The target is a thioesterase family protein with the sequence: MPSIAHLKARKRDDYPFILDYRTRWADNDMYAHMNNSIYNFLFDSVVNTYLIQNSPDNIFDPARRTPQYGMVVHSHTDYFASISFPEVAELGLRVKRLGASSVHYEIGLFSQSVDQVRAVGVFVQVFVDAATNRPNAQTGMHPKLREGLEKIHLKLPGDDEEEAAEAREKVAAKSRL

The starting design is a 72-residue minibinder: GTIEYKYDDNITVKMSDNIASVKDDDGEVIMFVDDGEVFIWFDDDDSVYYFEIDEELSEELVEELVEIVLNR

Predicted structure:
């Protein structure tokens, strides 16, 4: 994970895809701010909206049988400031890591016209064949899904620090052998 | 190179680069390793367990993980 300092410094322009969401009265909990569970609904919504709109040849289409879909296996959210009705949320999306069948999304949640990021989420999906609910061991992720995801695959500050920390851990593990 | 072998009568392992897949005797993927990420499926409800490893992929590592899965 990038450091909290790097995450708090995220800007709207760091994200190649942005989806607006007009917050609802019902999104607020009894403390007058967005319920933490709603963040996951919004993060899931921006991910699936991107896949629908930006995967070639409508390969990801919920009105039809899709060959693959993303199974969410992990999520993490850092909350920096609350958001409330009637603010308009802006959900920025990038792909942080793209594997053979796995994808890490990062979502930055902003309030319209306010520069400071309000929350940053990470979703991890594994793409599975719809017929089996398992990854395709022969092909990995469908190439048209990969093509769409590659368009928003980019590095941001803190990604290199995470990679360096992982490399040091691998070297330390080998030295104990 | 791609290798494929029977770990035992009921388990087939396929490995290529940093990717591994493990199948049961029905051909269903029960474990998938994708560049240091491990995904494990159990039969009862398609629940998936996810964790990261920092070890390089090897036959020994995959077989250790399979033994953990089979003994649970």
């Amino acid at each position: 994970m990038p450091s909290i300092a790097h995450l708090k410094a995220r800007k709207r322009d760091d994200y190649p895809f942005i989806l607006d969401y007009r917050t609802r009265w019902a999104d607020n909990d009894m403390y007058a701010h967005m319920n933490n569970s709603i963040y996951n609904f919004l993060f899931d919504s921006v991910v699936n909206t991107y896949l629908i709109q930006n995967s070639p040849d409508n390969i990801f289409d919920p009105a039809r049988r899709t060959p693959q879909y993303g199974m969410v296996v992990h999520s993490h959210t850092d909350y920096f400031a609350s958001i409330s009705f009637p603010e308009v949320a802006e959900l920025g999306l990038r792909v942080k890591r793209l594997g053979a069948s796995s994808v890490h999304y990062e979502i930055g949640l902003f309030s319209q016209s306010v520069d400071q990021v309000r929350a940053v989420g990470v979703f991890v999906q594994v793409f599975v064949d719809a017929a089996t609910n398992r990854p395709n061991a022969q092909t990995g992720m469908h190439p048209k899904l990969r093509e769409g995801l590659e368009k928003i695959h980019l590095k941001l500050p803190g990604d290199d620090e995470e990679e360096a920390a992982e490399a040091r851990e691998k070297v330390a593990a080998k030295s104990r052998l | 190179g791609t290798i494929e072998y029977k770990y035992d009568d009921n388990i087939t392992v396929k490995m290529s680069d940093n990717i591994a897949s493990v199948k049961d005797d029905d051909g269903e993927v029960i474990m998938f390793v994708d560049d240091g990420e491990v995904f494990i499926w159990f039969d009862d409800d398609d629940s998936v367990y996810y964790f990261e490893i920092d070890e390089e992929l090897s036959e020994e590592l995959v077989e250790e993980l399979v033994e953990i899965v089979l003994n649970r």

The site spans target strands, which present hydrophobic Met71, Val73, Val124 and Val126 beside polar Arg97, Ser102 and His104, and loops running from Gly99 to Ser101 and Thr132 to Gly140. The binder meets it with its own strands and loops. All structures are computed, and every verdict on binding is a prediction drawn from a modelled interface, not a measurement.

The first step swaps phenylalanine 39 to arginine and glutamate 56 to leucine, and predicted engagement of the target wanes sharply. Binder Phe39 rests against target Val73, Ser102 and Val126, whereas binder Glu56 has no lasting contact. The variant cannot be placed reliably, plausibly because a charged side chain suits this largely hydrophobic patch poorly. The starting design remains the current lead.

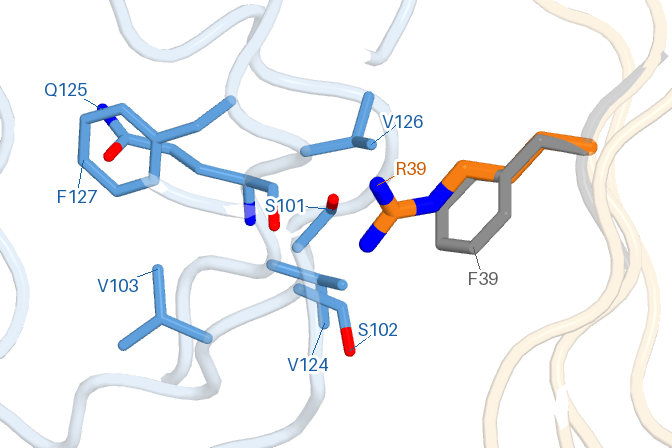
Phenylalanine 39 to arginine, overlaid on the earlier pose, with the old side chain gray, the new orange, and target residues including Ser102 and Val126 blue. These views use one predicted model apiece and draw its polar contacts as dashes; only those that persist from model to model count as bonds in the text.

Swapping phenylalanine 39 to tryptophan and glutamate 52 to aspartate makes the modelled hold far looser, with no dependable pose. Tryptophan is aromatic but may be too bulky for the valine patch, while the shorter aspartate may strain the salt bridge from binder position 52 to target Arg97.

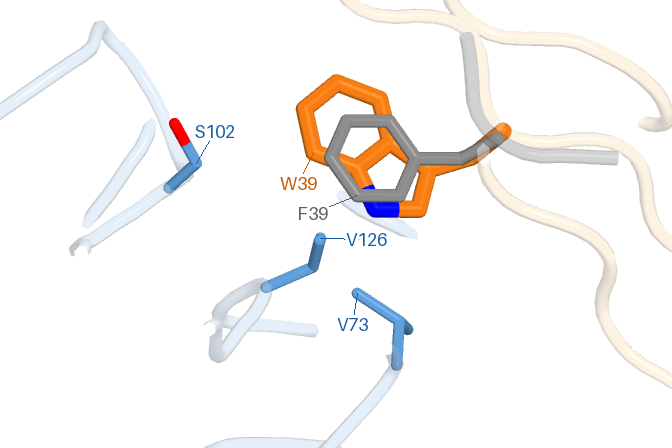
Phenylalanine 39 to tryptophan, beside target Val73, Ser102 and Val126.

For lysine 14 to histidine, phenylalanine 39 to tyrosine and glutamate 52 to lysine, much weaker binding is computed. The pose is uncertain, and each swap is suspect: histidine may miss the hydrogen bond from binder Lys14 to target Gln138, tyrosine brings a hydroxyl toward the valines, and lysine could repel target Arg97.

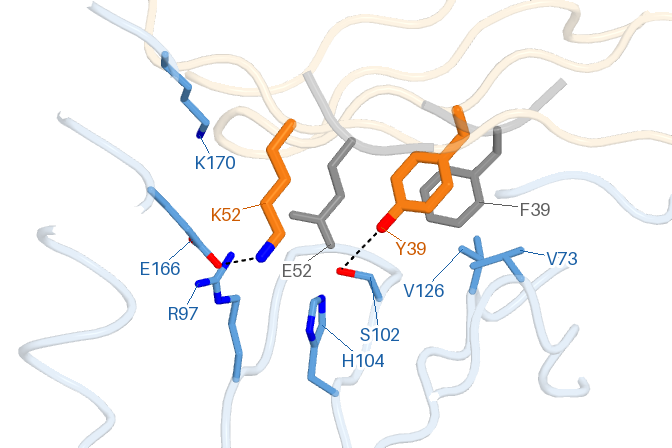
Glutamate 52 to lysine and phenylalanine 39 to tyrosine, with target Val73, Arg97 and Val126.

With aspartate 34 to glutamine, glutamate 37 to aspartate and phenylalanine 39 to isoleucine, expected engagement falls steeply. In the current lead, Asp34 hydrogen-bonds to the target backbone from Ala100 to Ser102, and binder Glu37 to target Ser102 and His104. A short carboxylate suits such a loop, so glutamine may fit badly, but no clear pose emerges and the swaps cannot be separated.

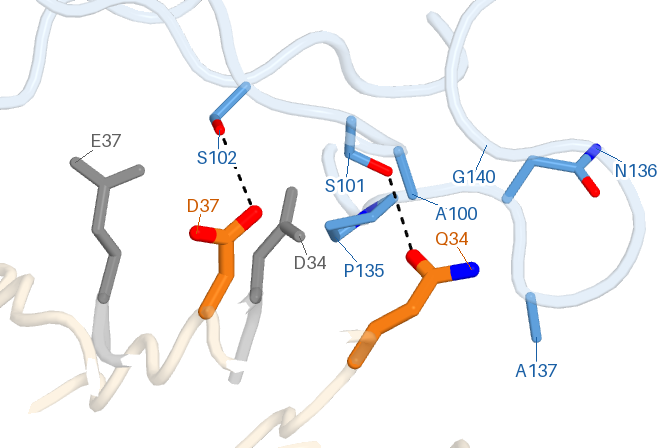
Aspartate 34 to glutamine and glutamate 37 to aspartate, near target Ala100, Ser101 and Ser102.

Changing lysine 14 to glutamine, isoleucine 19 to methionine and serine 21 to threonine leaves the predicted hold about the same. Binder Gln14 keeps the hydrogen bond to target Gln138, Met19 reaches target Gly140 as well as Ala100, and Thr21 sits more fully against target Ala137. Binder Asp34 loses its bond to the target's Ser102 backbone, perhaps offsetting the added packing. These swaps are not kept.

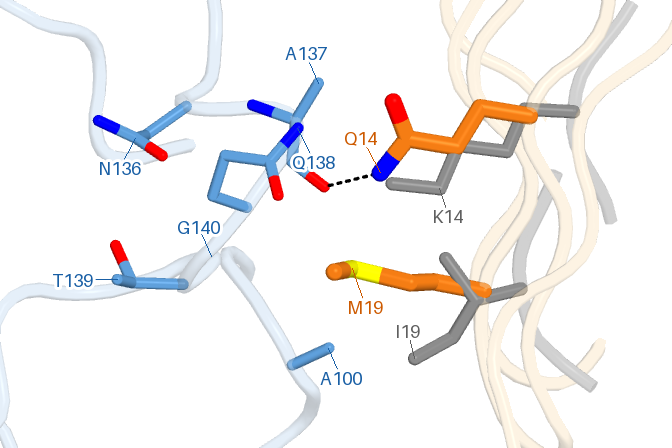
Isoleucine 19 to methionine and lysine 14 to glutamine, with target Ala100, Gln138 and Gly140.

Computed binding for glutamate 37 to tryptophan with tryptophan 41 to alanine is far weaker, and the binder finds no settled position. The first swap replaces the carboxylate that bonds to target Ser102 and His104; the second removes the broad ring lying against target Arg134 and Pro135. Either loss could be responsible.

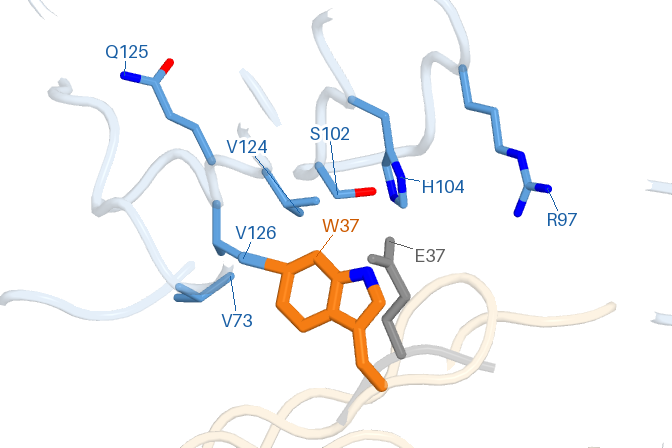
Glutamate 37 to tryptophan, among target Arg97, Ser102 and His104.

With lysine 14 to arginine, glutamate 28 to leucine and aspartate 46 to isoleucine, predicted engagement intensifies. Binder position 14 now hydrogen-bonds to the backbone of target Ala137 instead of to Gln138. The replaced acids had formed salt bridges with target Arg134; binder Leu28 retains only the packing there, and Ile46 grazes target Met71. Nonpolar contact along the arginine may serve better than exposed charge pairs, though no swap is isolated. This variant becomes the current lead.

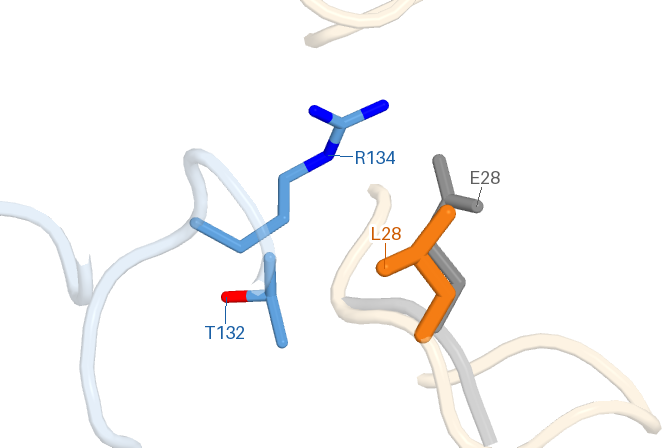
Glutamate 28 to leucine, beside target Thr132 and Arg134.

Swapping serine 21 to valine, aspartate 35 to lysine and tyrosine 50 to leucine greatly loosens the modelled hold, leaving the pose unresolved. Binder Tyr50 covers target Val73, His74 and Val124, which leucine may fail to span. The backbone of binder Asp35 bonds to target Arg97, so lysine could bring like charges together, while valine might crowd target Ala137.

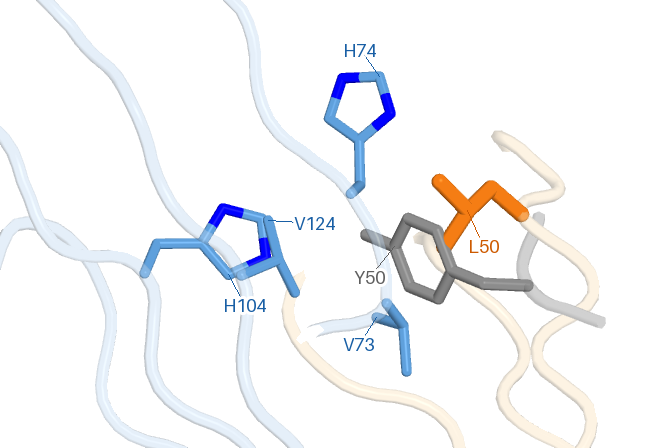
Tyrosine 50 to leucine, overlaid on the earlier pose, with target Val73, His74 and Val124.

For serine 21 to tryptophan and leucine 28 to tryptophan, far weaker binding is computed. Binder Ser21 and Leu28 already lie against target Ala137 and Arg134, respectively. Large indole rings may overcrowd this loop, although there is no trustworthy pose to confirm it.

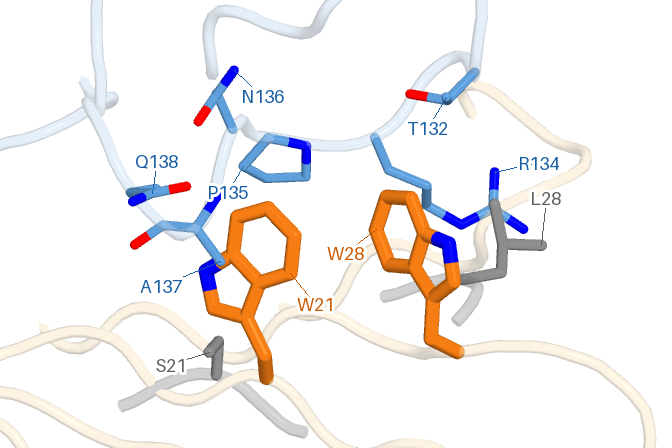
Leucine 28 and serine 21 to tryptophan, overlaid on the earlier pose, near target Arg134 and Ala137.

Predicted engagement wanes greatly with valine 29 to serine, aspartate 34 to glutamate and glutamate 37 to valine, and placement becomes unreliable. Serine offers less surface than valine to target Arg134. Glutamate keeps the charge at binder position 34 but may overreach the target loop, and valine cannot supply the side-chain hydrogen bonds to target Ser102 and His104.

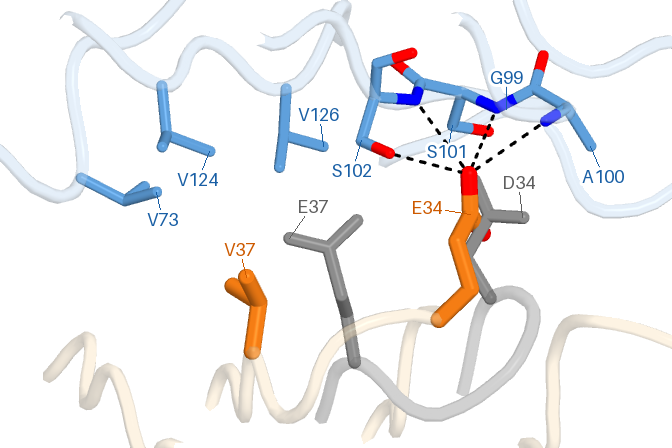
Aspartate 34 to glutamate and glutamate 37 to valine, with target Gly99 through Ser102.

Changing phenylalanine 32 to tyrosine and asparagine 71 to serine tightens the predicted hold. Binder Tyr32 preserves the ring's packing against target Ser101 and Pro135 and adds a hydrogen bond to Ser101. Binder position 71, in the helix, has no stable target contact before or after, making the new hydroxyl the likelier cause. Both swaps pass into the current lead.

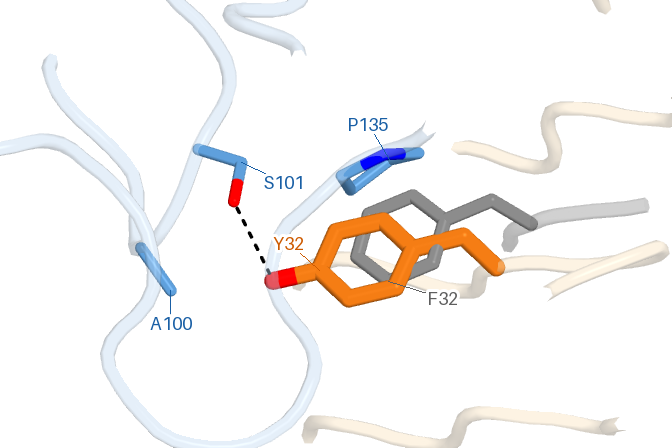
Phenylalanine 32 to tyrosine, beside target Ala100, Ser101 and Pro135.

Much weaker binding is computed for isoleucine 19 to leucine, serine 21 to leucine and valine 29 to alanine. The original binder residues touch target Ala100, Ala137 and Arg134, respectively. The variant lacks a credible pose; added bulk at position 21 or lost packing at 29 could explain this.

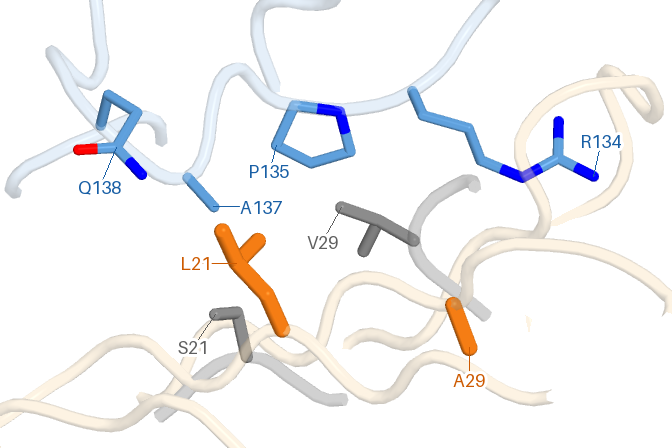
Valine 29 to alanine and serine 21 to leucine, overlaid on the earlier pose, near target Arg134 and Ala137.

With arginine 14 to aspartate, valine 29 to alanine and aspartate 54 to tyrosine, expected engagement drops heavily, and no firm pose results. Binder Arg14 had bonded to the backbone of target Ala137, and Asp54 had leaned on target Lys170. The recurrence of alanine at binder position 29 suggests, without proving, that valine's packing against target Arg134 matters.

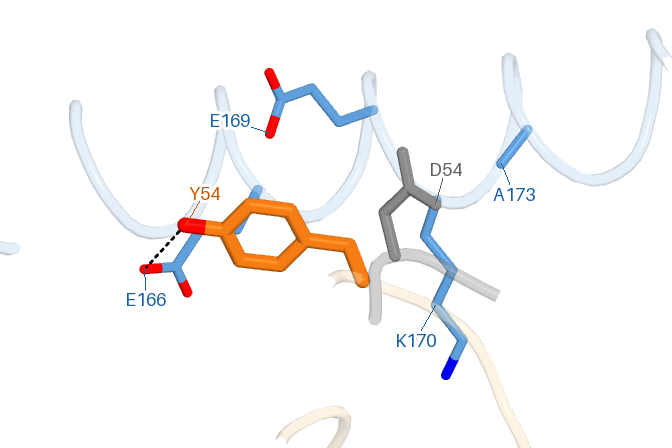
Aspartate 54 to tyrosine, near target Glu169 and Lys170.

Swapping glutamate 37 to aspartate, aspartate 44 to glutamate and aspartate 45 to glycine makes the modelled hold tighter. Binder Asp37 keeps the hydrogen bonds to target Ser102 and His104 and gains a salt bridge with target Arg97. Binder Gly45 bonds through its backbone to target Arg134, perhaps helped by glycine's flexibility, while position 44 still only brushes that arginine. Elsewhere, binder Asp34 gains packing against target Ser102, and binder Trp41 loses contact with target Met71. The swaps are carried forward together, and the result suggests that Asp37 was not by itself the problem in the fourth step.

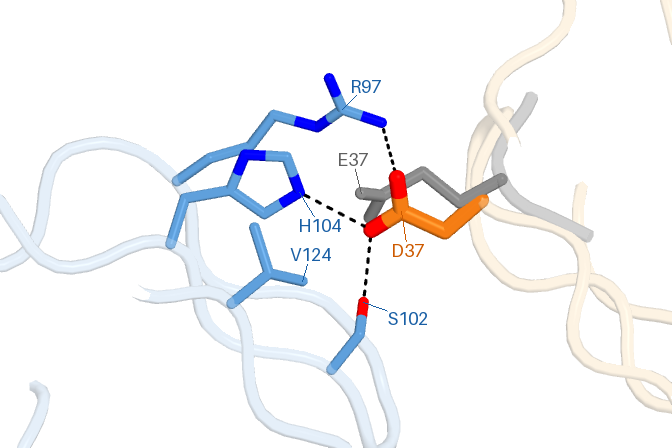
Glutamate 37 to aspartate, among target Arg97, Ser102 and His104.

For leucine 28 to asparagine and glutamate 52 to arginine, computed binding is weaker. Binder Asn28 no longer stays against target Arg134, and binder Arg52 touches target Arg97 with a like charge where there was a salt bridge. Binder Asp35 and Asp37 also lose their links to Arg97, which suggests a wider disruption than a new hydrogen bond from binder Tyr50 to target His104 can repay.

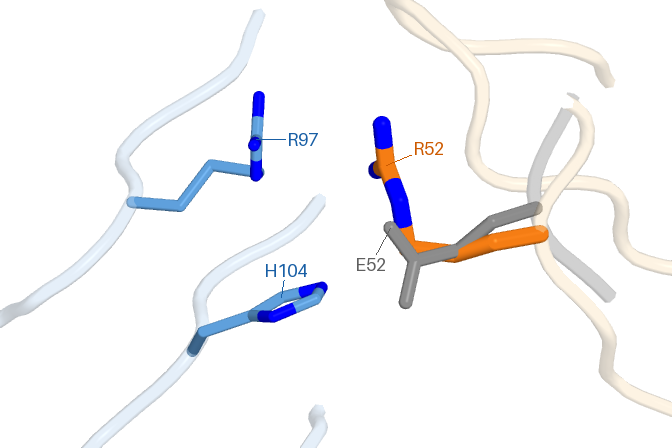
Glutamate 52 to arginine, beside target Arg97 and His104.

Predicted engagement persists essentially unchanged with phenylalanine 42 to proline, phenylalanine 51 to tyrosine and leucine 61 to phenylalanine. None of these positions contacts the target consistently in either design. The backbone bond from binder Asp35 to target Arg97 disappears without evident cost, and the current lead stands.

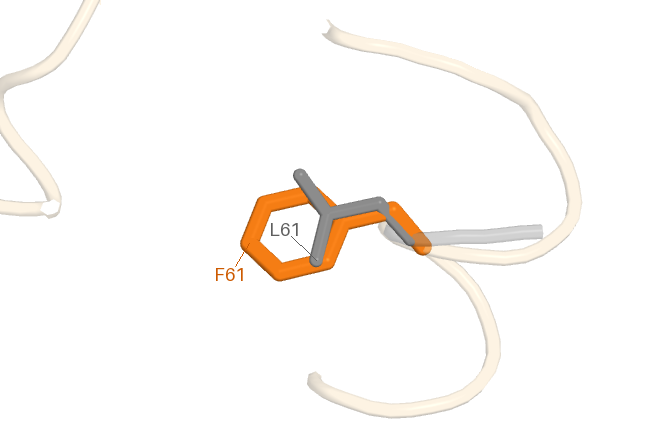
Leucine 61 to phenylalanine, with no target residue near enough to draw.

Changing asparagine 10 to aspartate, phenylalanine 51 to tyrosine and glutamate 60 to aspartate loosens the predicted hold. These positions also lack lasting target contacts, yet binder Asp43 and Gly45 lose their backbone bonds to target Arg134, and binder Ile46 parts from target Asn133. The effect appears indirect, and the contacts do not reveal how it arises.

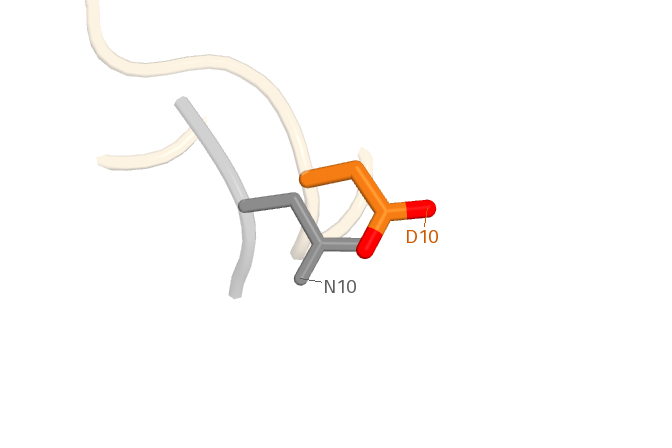
Asparagine 10 to aspartate, with no target residue within drawing range.

Far weaker binding is computed for arginine 14 to leucine, valine 29 to glutamine and tryptophan 41 to asparagine, with no convincing pose. In the current lead, Arg14 only skims target Gln138. The likelier cost is therefore the replacement of binder Val29 and Trp41, whose nonpolar surfaces together cover target Arg134 and Pro135, with polar amides.

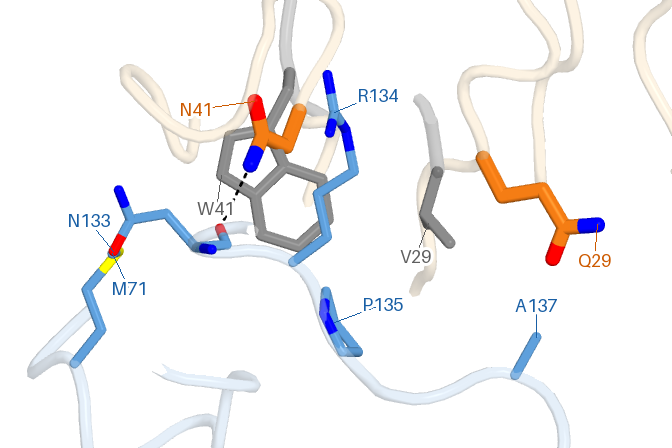
Tryptophan 41 to asparagine and valine 29 to glutamine, near target Arg134 and Pro135.

The best design overall comes from the fourteenth step and is predicted to bind far better than the start, through a confidently modelled interface. It carries Arg14, Leu28, Tyr32, Asp37, Glu44, Gly45, Ile46 and Ser71: GTIEYKYDDNITVRMSDNIASVKDDDGLVIMYVDDGDVFIWFDEGISVYYFEIDEELSEELVEELVEIVLSR

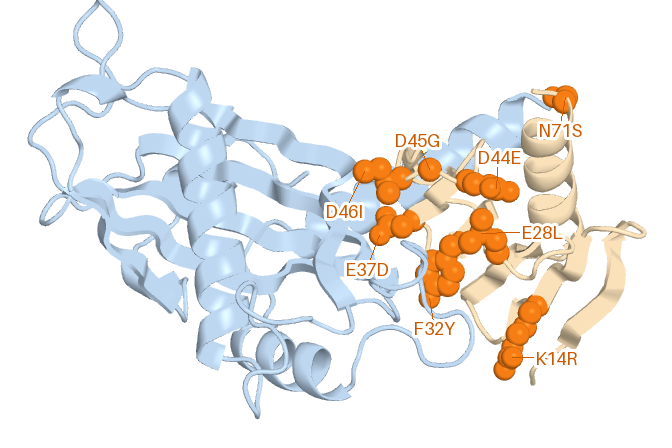
The final complex, with the target pale blue, the binder pale orange and side chains that differ from the start as orange spheres.

The predictions favor a binder that lays Phe39, Val48 and Tyr50 over the target's hydrophobic strands around Val73, with acids alongside: Asp34 for the target loop at Ala100, Asp37 for target Arg97, Ser102 and His104, and Glu52 for target Arg97. Binder position 32 is best served by tyrosine, which both packs against and hydrogen-bonds to target Ser101. Around target Arg134 and Pro135, they favor packing from binder Leu28, Val29 and Trp41, supported by backbone hydrogen bonds from positions 29, 43 and 45; salt bridges to this arginine appear dispensable.

They disfavor positive charge facing target Arg97 and, on the binder, replacement of Phe39 or Asp34, bulky residues at 21, nonpolar residues at 37, and smaller or polar residues at 29 and 41. Because every step combines swaps, each of these preferences remains an inference.